# Nanobody mutations at the surface of HypC

A cysteine, a small residue with a reactive thiol, sits directly behind the first methionine of the hydrogenase assembly protein HypC. This protein was the target for a nanobody (VHH).

Target sequence: MCLAIVGKVIKLNETHNTAIIDIHGVRREISVALLGQVNVGDYVLVHAGFAIEKIDLKEAEETVKMWEEQLNDASRG

Starting nanobody: QVQLQESGGGLVQPGGSLRLSCAASGLTGRVLMSSWYRQAPGKERELVATTFSRNGITQYADSVKGRFTISRDNAKNTVSLQMNSLKPEDTAVYYCNLLVLRGLMMGEYWGQGTQVTVSS

Folding the sequences together gives this model.
């Protein structure tokens, strides 16, 4: 199992069923076709180029914190 | 230790039906996505059907739309594929695939496969 990738929905492209997702400060265009309803400001899990689940703010913040800890550890190691 | 076991494969005549089932054991966490894949000899594995546990949205390969139905029984932690109007082109090993979230960790699990043979 790997740490889940979390992103924040910044902008929707309803014509293509995609969104601009902010993942740790990097913006990617990700398909939201599998979620049905997505709003700007939502936090989502991203897998294989798709947003696959919406998550609440607490889960999003905890996941981002764990990602930051992993990145810091790698920089120092 | 997550284990997936497919069942329901076999030999069937064209136009017949089979129902595949995938039972999961050792799961800890929440299943986000359940899928069926298939692989015919000499071909790459291809996605057949997917369902999302949260909202029930389904997707199907074009070659099976209208003939196959994926469904999930959350109480039994099983996913099924009803296959109707079977064609020789459906002959393949069928694999169950689950995407599971436990806390902040995500895992993808595969079954060992079940053979489906459609022959005249």
């Amino acid at each position: 199992m790997c740490l889940a990738i979390v992103g924040k929905v910044i902008k929707l492209n309803e014509t293509h069923n995609t969104a601009i997702i902010d993942i740790h400060g990097v913006r990617r265009e990700i398909s939201v076709a599998l979620l049905g309803q997505v709003n700007v400001g939502d936090y989502v899990l991203v897998h294989a180029g798709f947003a696959i689940e919406k998550i609440d703010l607490k889960e999003a913040e905890e996941t981002v914190k764990m990602w930051e800890e992993q990145l810091n550890d790698a920089s120092r190691g | 230790q997550v284990q997936l076991q497919e069942s329901g494969g076999g030999l069937v005549q064209p136009g017949g039906s089979l129902r595949l089932s995938c039972a999961a054991s050792g799961l800890t966490g929440r299943v986000l996505m359940s899928s069926w894949y298939r692989q015919a000899p000499g071909k790459e594995r291809e996605l057949v059907a997917t369902t999302f546990s949260r909202n029930g949205i389904t997707q199907y390969a074009d070659s099976v739309k209208g003939r196959f139905t994926i469904s999930r029984d959350n109480a039994k932690n099983t996913v099924s594929l009803q296959m109707n109007s079977l064609k020789p082109e459906d002959t393949a090993v069928y694999y169950c695939n689950l995407l599971v979230l436990r806390g902040l960790m995500m895992g993808e699990y595969w079954g060992q496969g079940t053979q489906v043979t459609v022959s005249s």

All structures and outcomes here came from computation, and nothing was measured at the bench. Residues are numbered sequentially along each chain, not by an antibody scheme. Every mutation was in the nanobody, and each mutant was made from and compared with the best design so far. The starting design could not be placed reliably on HypC.

## 1. Leu99Tyr + Leu104Ile

This double mutant was inferior by the score and was dropped. It put an aromatic ring and a β-branched side chain into CDR3 in place of two leucines. Neither parent nor mutant had a dependable binding geometry, so contacts could not explain the result.

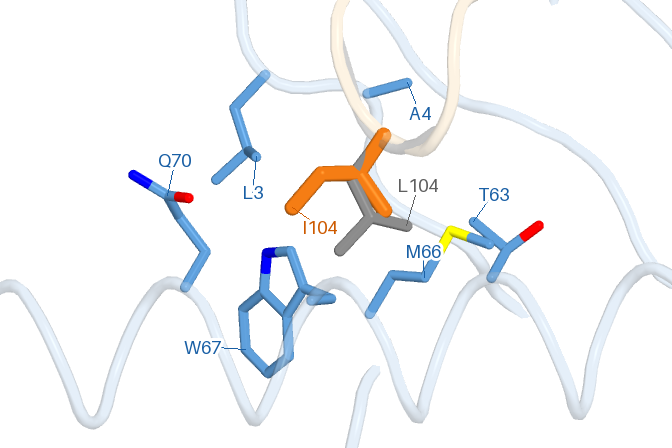
Leu104Ile near target Leu3, Ala4 and Met66, with the old binder laid onto the new pose, the old side chain gray, the new one orange and target residues blue. In every panel, a dashed line is a polar contact in that particular model; some don't hold up in repeat predictions, and the text doesn't count them.

## 2. Leu99Gly

Leu99Gly was predicted to destabilize the complex, and the starting design stayed. Glycine removes the side chain and loosens the backbone, either of which might have hurt CDR3, but the placement remained too uncertain to tell.

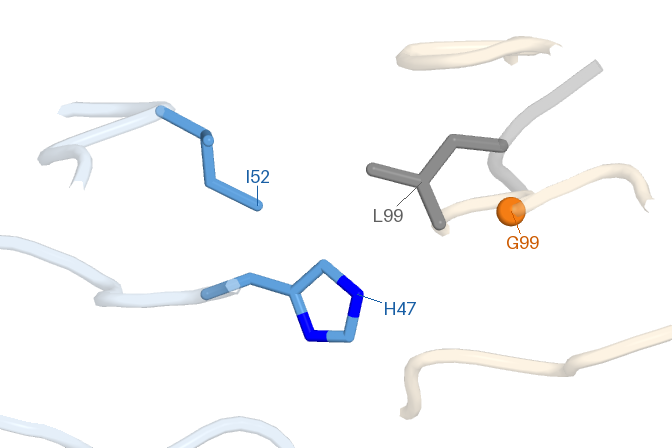
Leu99Gly with target His47 and Ile52.

## 3. Phe52Asp + Met106Thr

The pair was predicted to stabilize the complex and became the best design so far. The nanobody now had a credible position on HypC. In CDR3, Thr106 formed a backbone-to-backbone hydrogen bond with target Cys2 and rested against Ala4, while Asp52 in CDR2 only grazed target Leu34 and Ile52. Threonine favors an extended backbone, which may have suited pairing with the target's N-terminus, though neither mutation was tested alone.

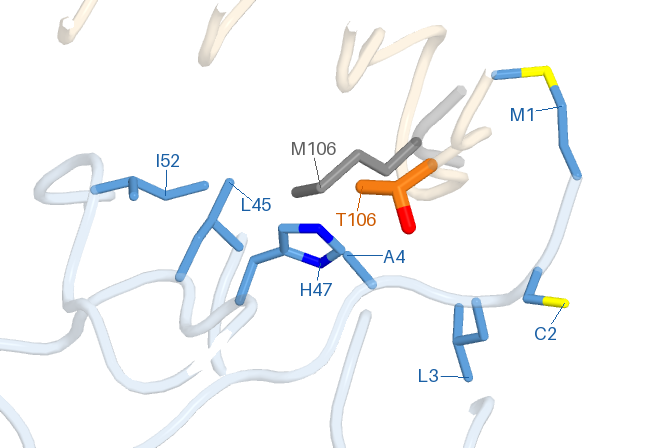
Met106Thr beside target Met1, Cys2, Leu3 and Ala4.

## 4. Met33Tyr + Gly107Ile

These mutations were predicted to destabilize the complex severely and were discarded. Met33 in CDR1 had leaned on target Phe50, and Gly107 in CDR3 had brushed target Met1. With both enlarged, the nanobody had no reliable placement. Crowding at either position was a plausible cause.

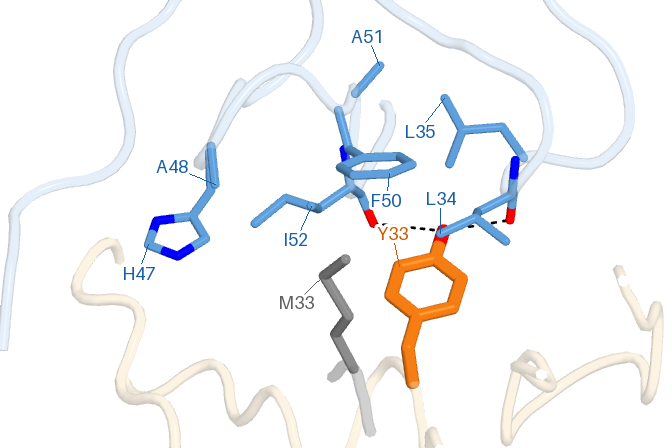
Met33Tyr among target Leu34, His47, Phe50 and Ile52.

## 5. Arg102Glu

By the score, Arg102Glu was inferior and was not kept. Both residues lay against target Met1 from CDR3, but the mutant lost two other contacts: binder Leu101 with target Leu45, and binder Glu108 with target His47. Reversing the charge near a glutamate-rich target may have shifted the loop.

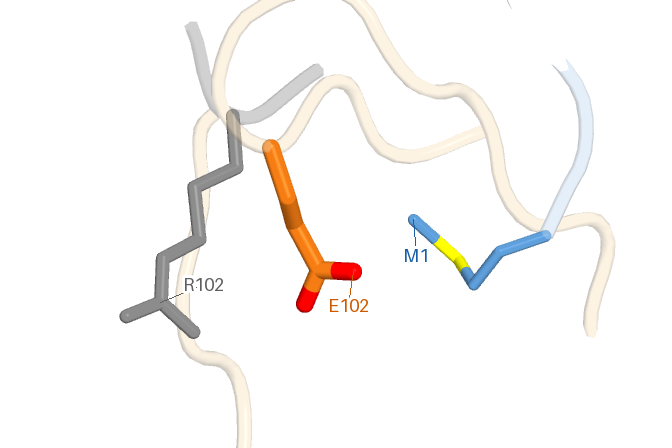
Arg102Glu next to target Met1.

## 6. Arg54Lys + Leu101Trp

This combination proved inferior by the score and was set aside. In CDR2, Lys54 kept the salt bridge to target Glu53 but lacked the arginine's packing against it. In CDR3, Trp101 extended the leucine's contact with target Leu45 to Glu53 and Ile55, and binder Asp52 settled against target Leu34. The added contacts brought no net benefit, and the loss could not be assigned to either mutation.

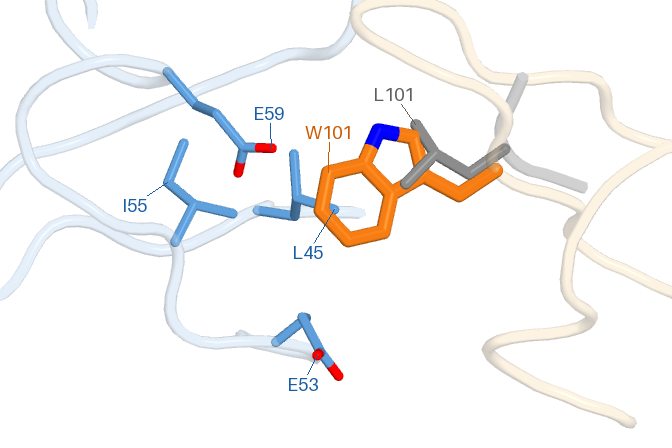
Leu101Trp with target Leu45, Glu53, Ile55 and Glu59.

## 7. Ile57Lys + Thr106Asn

A large predicted destabilization followed these mutations, and they were rejected. Ile57 in CDR2 had covered target Leu34, while Thr106 had paired with target Cys2 and touched Ala4. The mutant could not be positioned with confidence. A charge facing leucine, or the loss of threonine's preference for an extended backbone, might have been responsible.

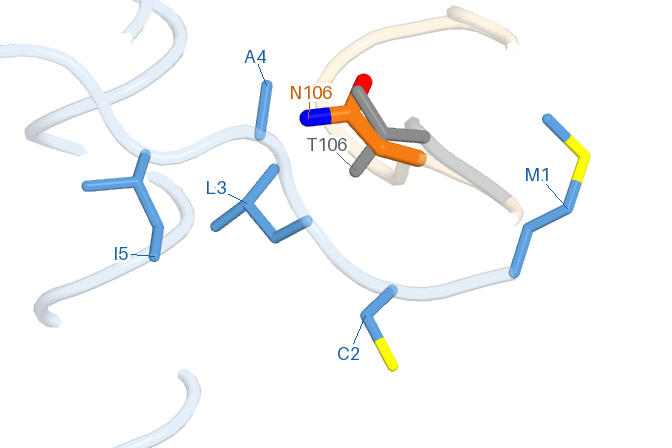
Thr106Asn near target Cys2 and Ala4, with the mutant laid onto the earlier design's pose.

## 8. Ile57Val + Tyr109Lys

The mutant carrying both was inferior by the score and went no further. Val57 still met target Leu34, although with one carbon fewer. Tyr109 in CDR3 had only skimmed target Met1, and the lysine found no lasting partner. Thinner hydrophobic cover or the new charge could have accounted for the decline.

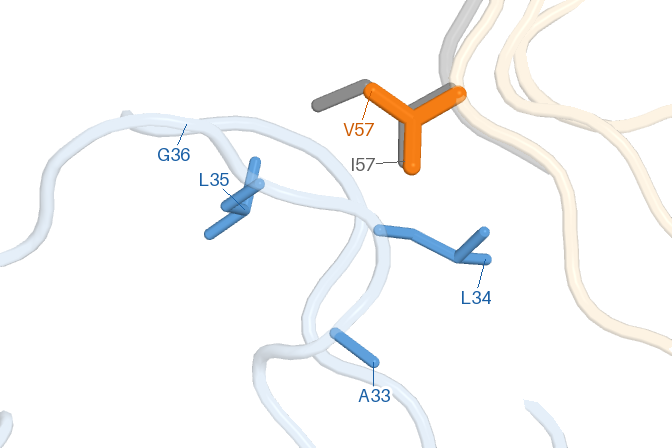
Ile57Val beside target Ala33, Leu34 and Leu35.

## 9. Leu99Ser

On its own, Leu99Ser was predicted to destabilize the complex greatly, so leucine stayed. It had been nestled against target His47, and with serine the binding geometry became uncertain. Together with the glycine mutant, this suggested that the position needed a substantial nonpolar side chain. The earlier tyrosine mutant, although confounded by a second mutation, offered no support for a larger ring.

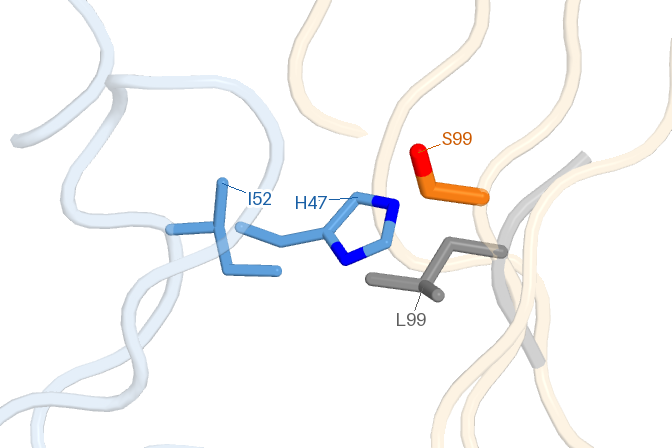
Leu99Ser with target His47 and Ile52.

## 10. Gln59Thr + Leu101Val

These two were far inferior by the score and were abandoned. Gln59 in CDR2 had spanned target Ala33, Leu34 and Phe50, and Leu101 had reached target Leu45. No dependable pose remained. Both replacements were shorter and β-branched, so either may have fallen short of its partners.

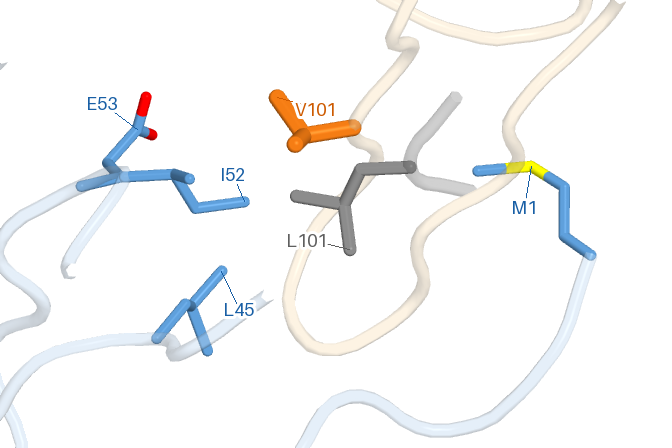
Leu101Val near target Leu45, Ile52 and Glu53.

## 11. Leu32Asp + Val100Ser

The complex was predicted to be strongly destabilized by this pair, which was not retained. Leu32 in CDR1 had sat against target Ile52, and Val100 in CDR3 had lightly touched target Met1. The mutant had no trustworthy placement. A carboxylate beside isoleucine and close to target Glu53 would be costly to bury, although the serine may also have contributed.

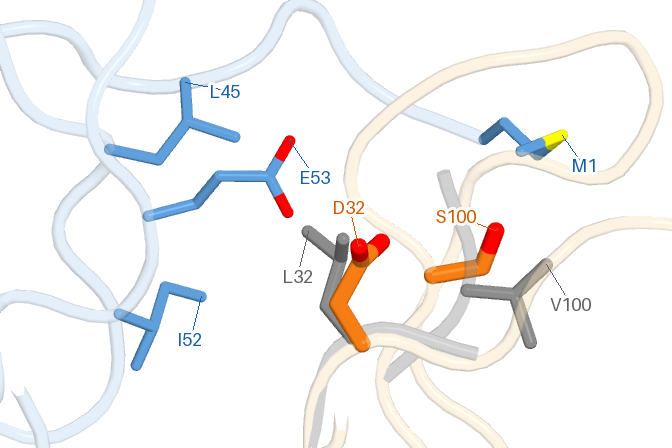
Leu32Asp + Val100Ser near target Met1, Ile52 and Glu53, with the mutant laid onto the earlier design's pose.

## 12. Tyr109Ala

Tyr109Ala left the score essentially unchanged, and tyrosine was retained. Alanine gave up the faint contact with target Met1 at no evident cost. The decline in mutant 8 therefore probably came from Val57 or from the lysine itself, rather than from removing the ring.

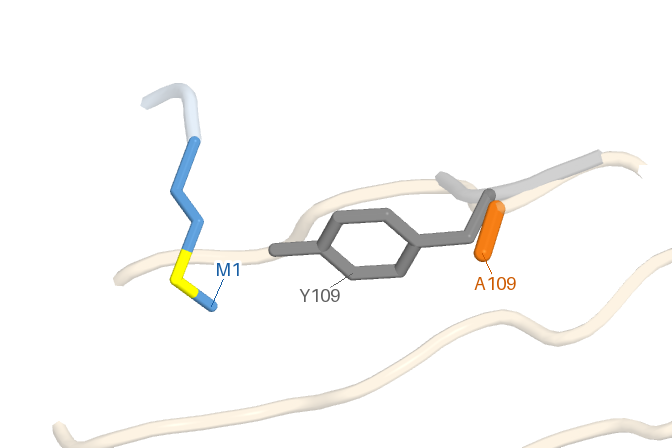
Tyr109Ala with target Met1.

## 13. Asn55Thr

Superior by the score, Asn55Thr became the best design so far. Both asparagine and threonine hydrogen-bonded from CDR2 to the backbone of target Leu34, and binder Asp52 now pressed against that leucine too. Threonine may have suited this hydrophobic loop because it kept a polar group for the bond while adding a methyl group.

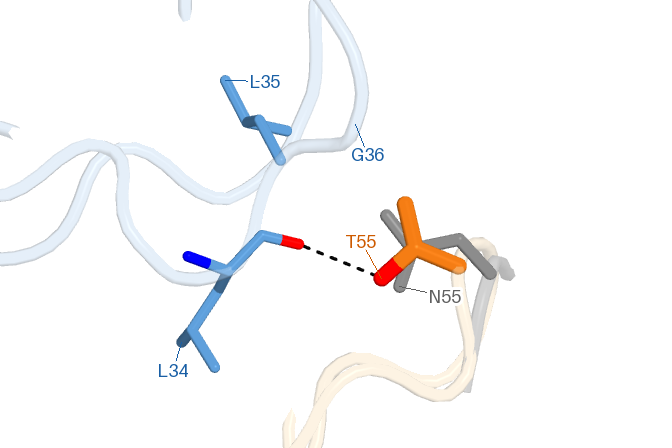
Asn55Thr beside target Leu34, Leu35 and Gly36.

## 14. Leu101Arg

This mutation was predicted to stabilize the complex and was carried forward. Arginine preserved the leucine's contact with target Leu45 and added salt bridges to target Glu53 and Glu59. Elsewhere, binder Ile57 gained target Leu35, while Asp52 eased away from Leu34. The gain probably came from delivering a positive charge to two glutamates, which leucine, valine and tryptophan could not do.

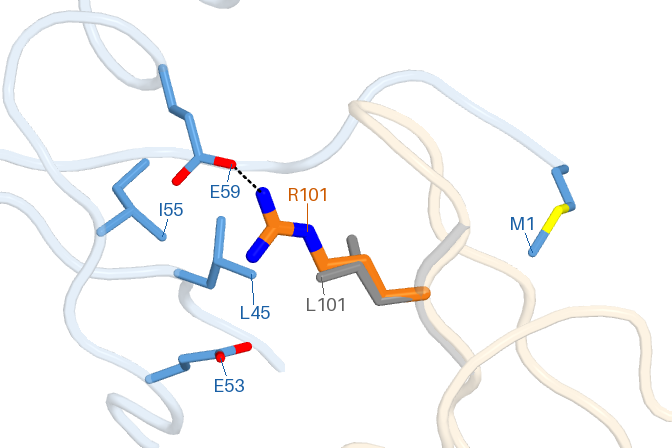
Leu101Arg with target Leu45, Glu53 and Glu59.

## 15. Arg101Leu + Gly107Asn

Together these were predicted to destabilize the complex, so Arg101 and Gly107 stayed. The restored leucine lost both salt bridges and only grazed target Ala4 and Leu45. Asn107 made fuller contact with target Met1 than glycine had, but binder Arg102 lost its own. The result agreed with mutant 14 on the value of arginine and left the effect of asparagine unresolved.

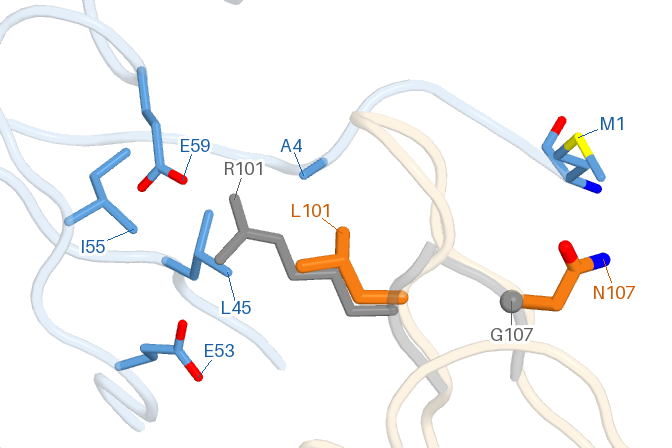
Arg101Leu + Gly107Asn with target Met1, Leu45, Glu53 and Glu59.

## 16. Asp52Thr + Thr106Pro

By the score this mutant was far inferior, and it was discarded. Thr52 lay more snugly against target Leu34 and Ile52 than aspartate had. Pro106 still touched target Ala4, but the backbone hydrogen bond to Cys2 disappeared, as did the one between binder Leu104 and Ala4. Binder Met33 and Arg102 also lost target Phe50 and Met1, respectively. Proline has no amide hydrogen to donate, making broken backbone pairing the likeliest explanation, though it was not tested separately.

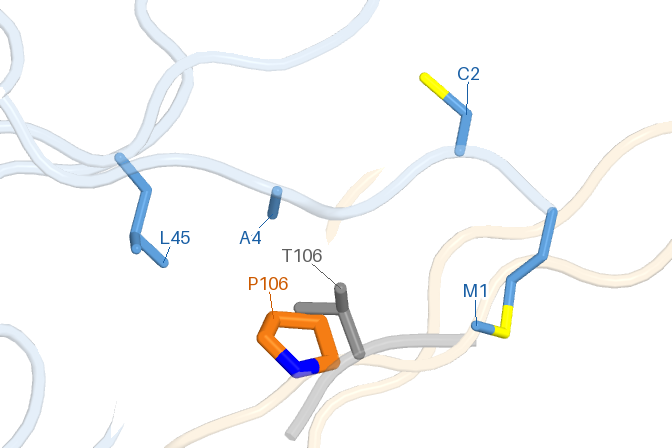
Thr106Pro beside target Met1, Cys2 and Ala4.

## 17. Glu108Pro

Glu108Pro was predicted to destabilize the complex and was dropped. The CDR3 glutamate had both hydrogen-bonded to target His47 and rested against it, whereas proline made no persistent contact. Binder Ile57 also lost target Leu35, while Asp52 regained Leu34. Losing the histidine's polar partner, or constraining the loop, probably explained the result.

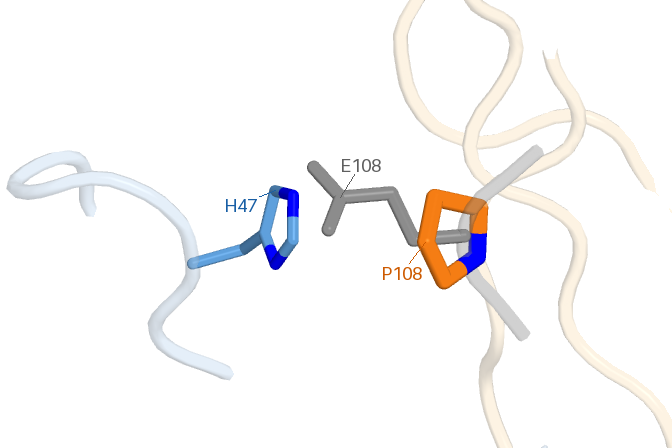
Glu108Pro with target His47.

## 18. Arg102Lys

The score hardly distinguished Arg102Lys from the best design so far, which kept its arginine. Lysine lay along target Met1 just as arginine did. Since glutamate had also touched Met1 yet fared worse, charge seemed to matter more here than the exact side chain.

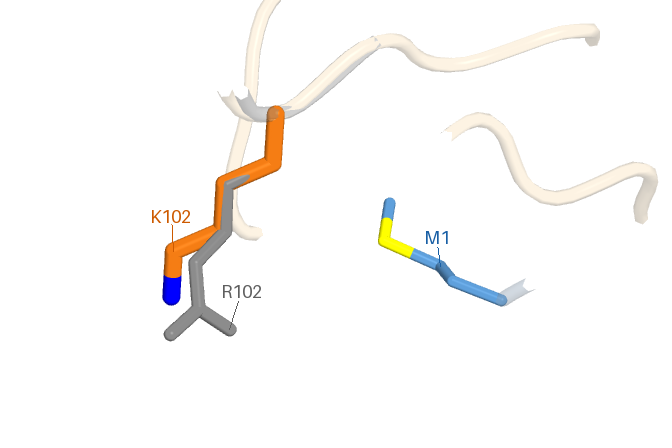
Arg102Lys next to target Met1.

## 19. Leu32Val + Met33Ala

This CDR1 pair was superior by the score and was adopted. Val32 kept the leucine's contact with target Ile52 and added Glu53. Ala33 met target Ile52, whereas methionine had met Phe50. Binder Asp52 returned to target Leu34, and Arg101 lost its packing against Leu45 but kept its salt bridges. Smaller nonpolar residues may have let CDR1 approach the strand more closely, though their separate effects were unknown.

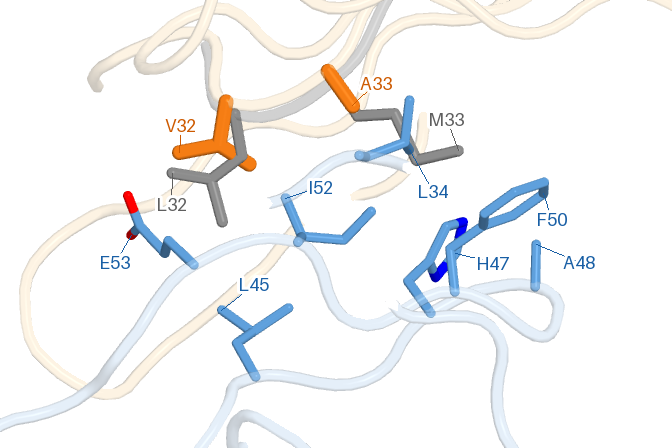
Leu32Val + Met33Ala with target Phe50, Ile52 and Glu53.

## The final design

The best design overall carried Leu32Val + Met33Ala + Phe52Asp + Asn55Thr + Leu101Arg + Met106Thr. It was far superior to the starting nanobody by the score, and its interface was predicted with confidence.

Final nanobody: QVQLQESGGGLVQPGGSLRLSCAASGLTGRVVASSWYRQAPGKERELVATTDSRTGITQYADSVKGRFTISRDNAKNTVSLQMNSLKPEDTAVYYCNLLVRRGLMTGEYWGQGTQVTVSS

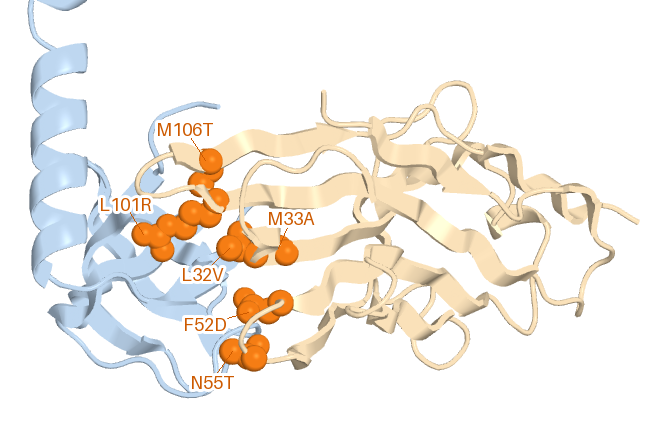
The whole final complex, with HypC pale blue, the nanobody pale orange and the side chains that differ from the start as orange spheres.

## What the predictions favored against HypC

At the target's N-terminus, the predictions favored backbone pairing, with binder Leu104 bonded to Ala4 and Thr106 to Cys2. Binder Val100, Arg102 and Met105 surrounded target Met1, and either arginine or lysine served at 102.

The target's hydrophobic patches were best matched by moderate or small nonpolar side chains. Binder Leu99 covered His47 and Ile52, with Val32 and Ala33 also against Ile52, and framework Leu47 met Phe50. Around target Leu34, binder Ile57 and Gln59 supplied packing, and Thr55 supplied a hydrogen bond.

The acidic edge favored long, positive side chains. Binder Arg101 bridged target Glu53 and Glu59, while Arg30 and Arg54 also paired with Glu53. Target His47 favored a hydrogen-bonding partner, binder Glu108. Binder Tyr109 appeared dispensable.

Single mutations argued against glycine or serine at binder position 99, glutamate at 102 and proline at 108. Double mutants argued, less conclusively, against proline or asparagine at 106, charges at 32 and 57, shortening at 59 and 101, and bulk at 33 and 107. Extra contact alone did not ensure better predicted binding, and the favored designs combined intact backbone pairing with close nonpolar fit and complementary charge.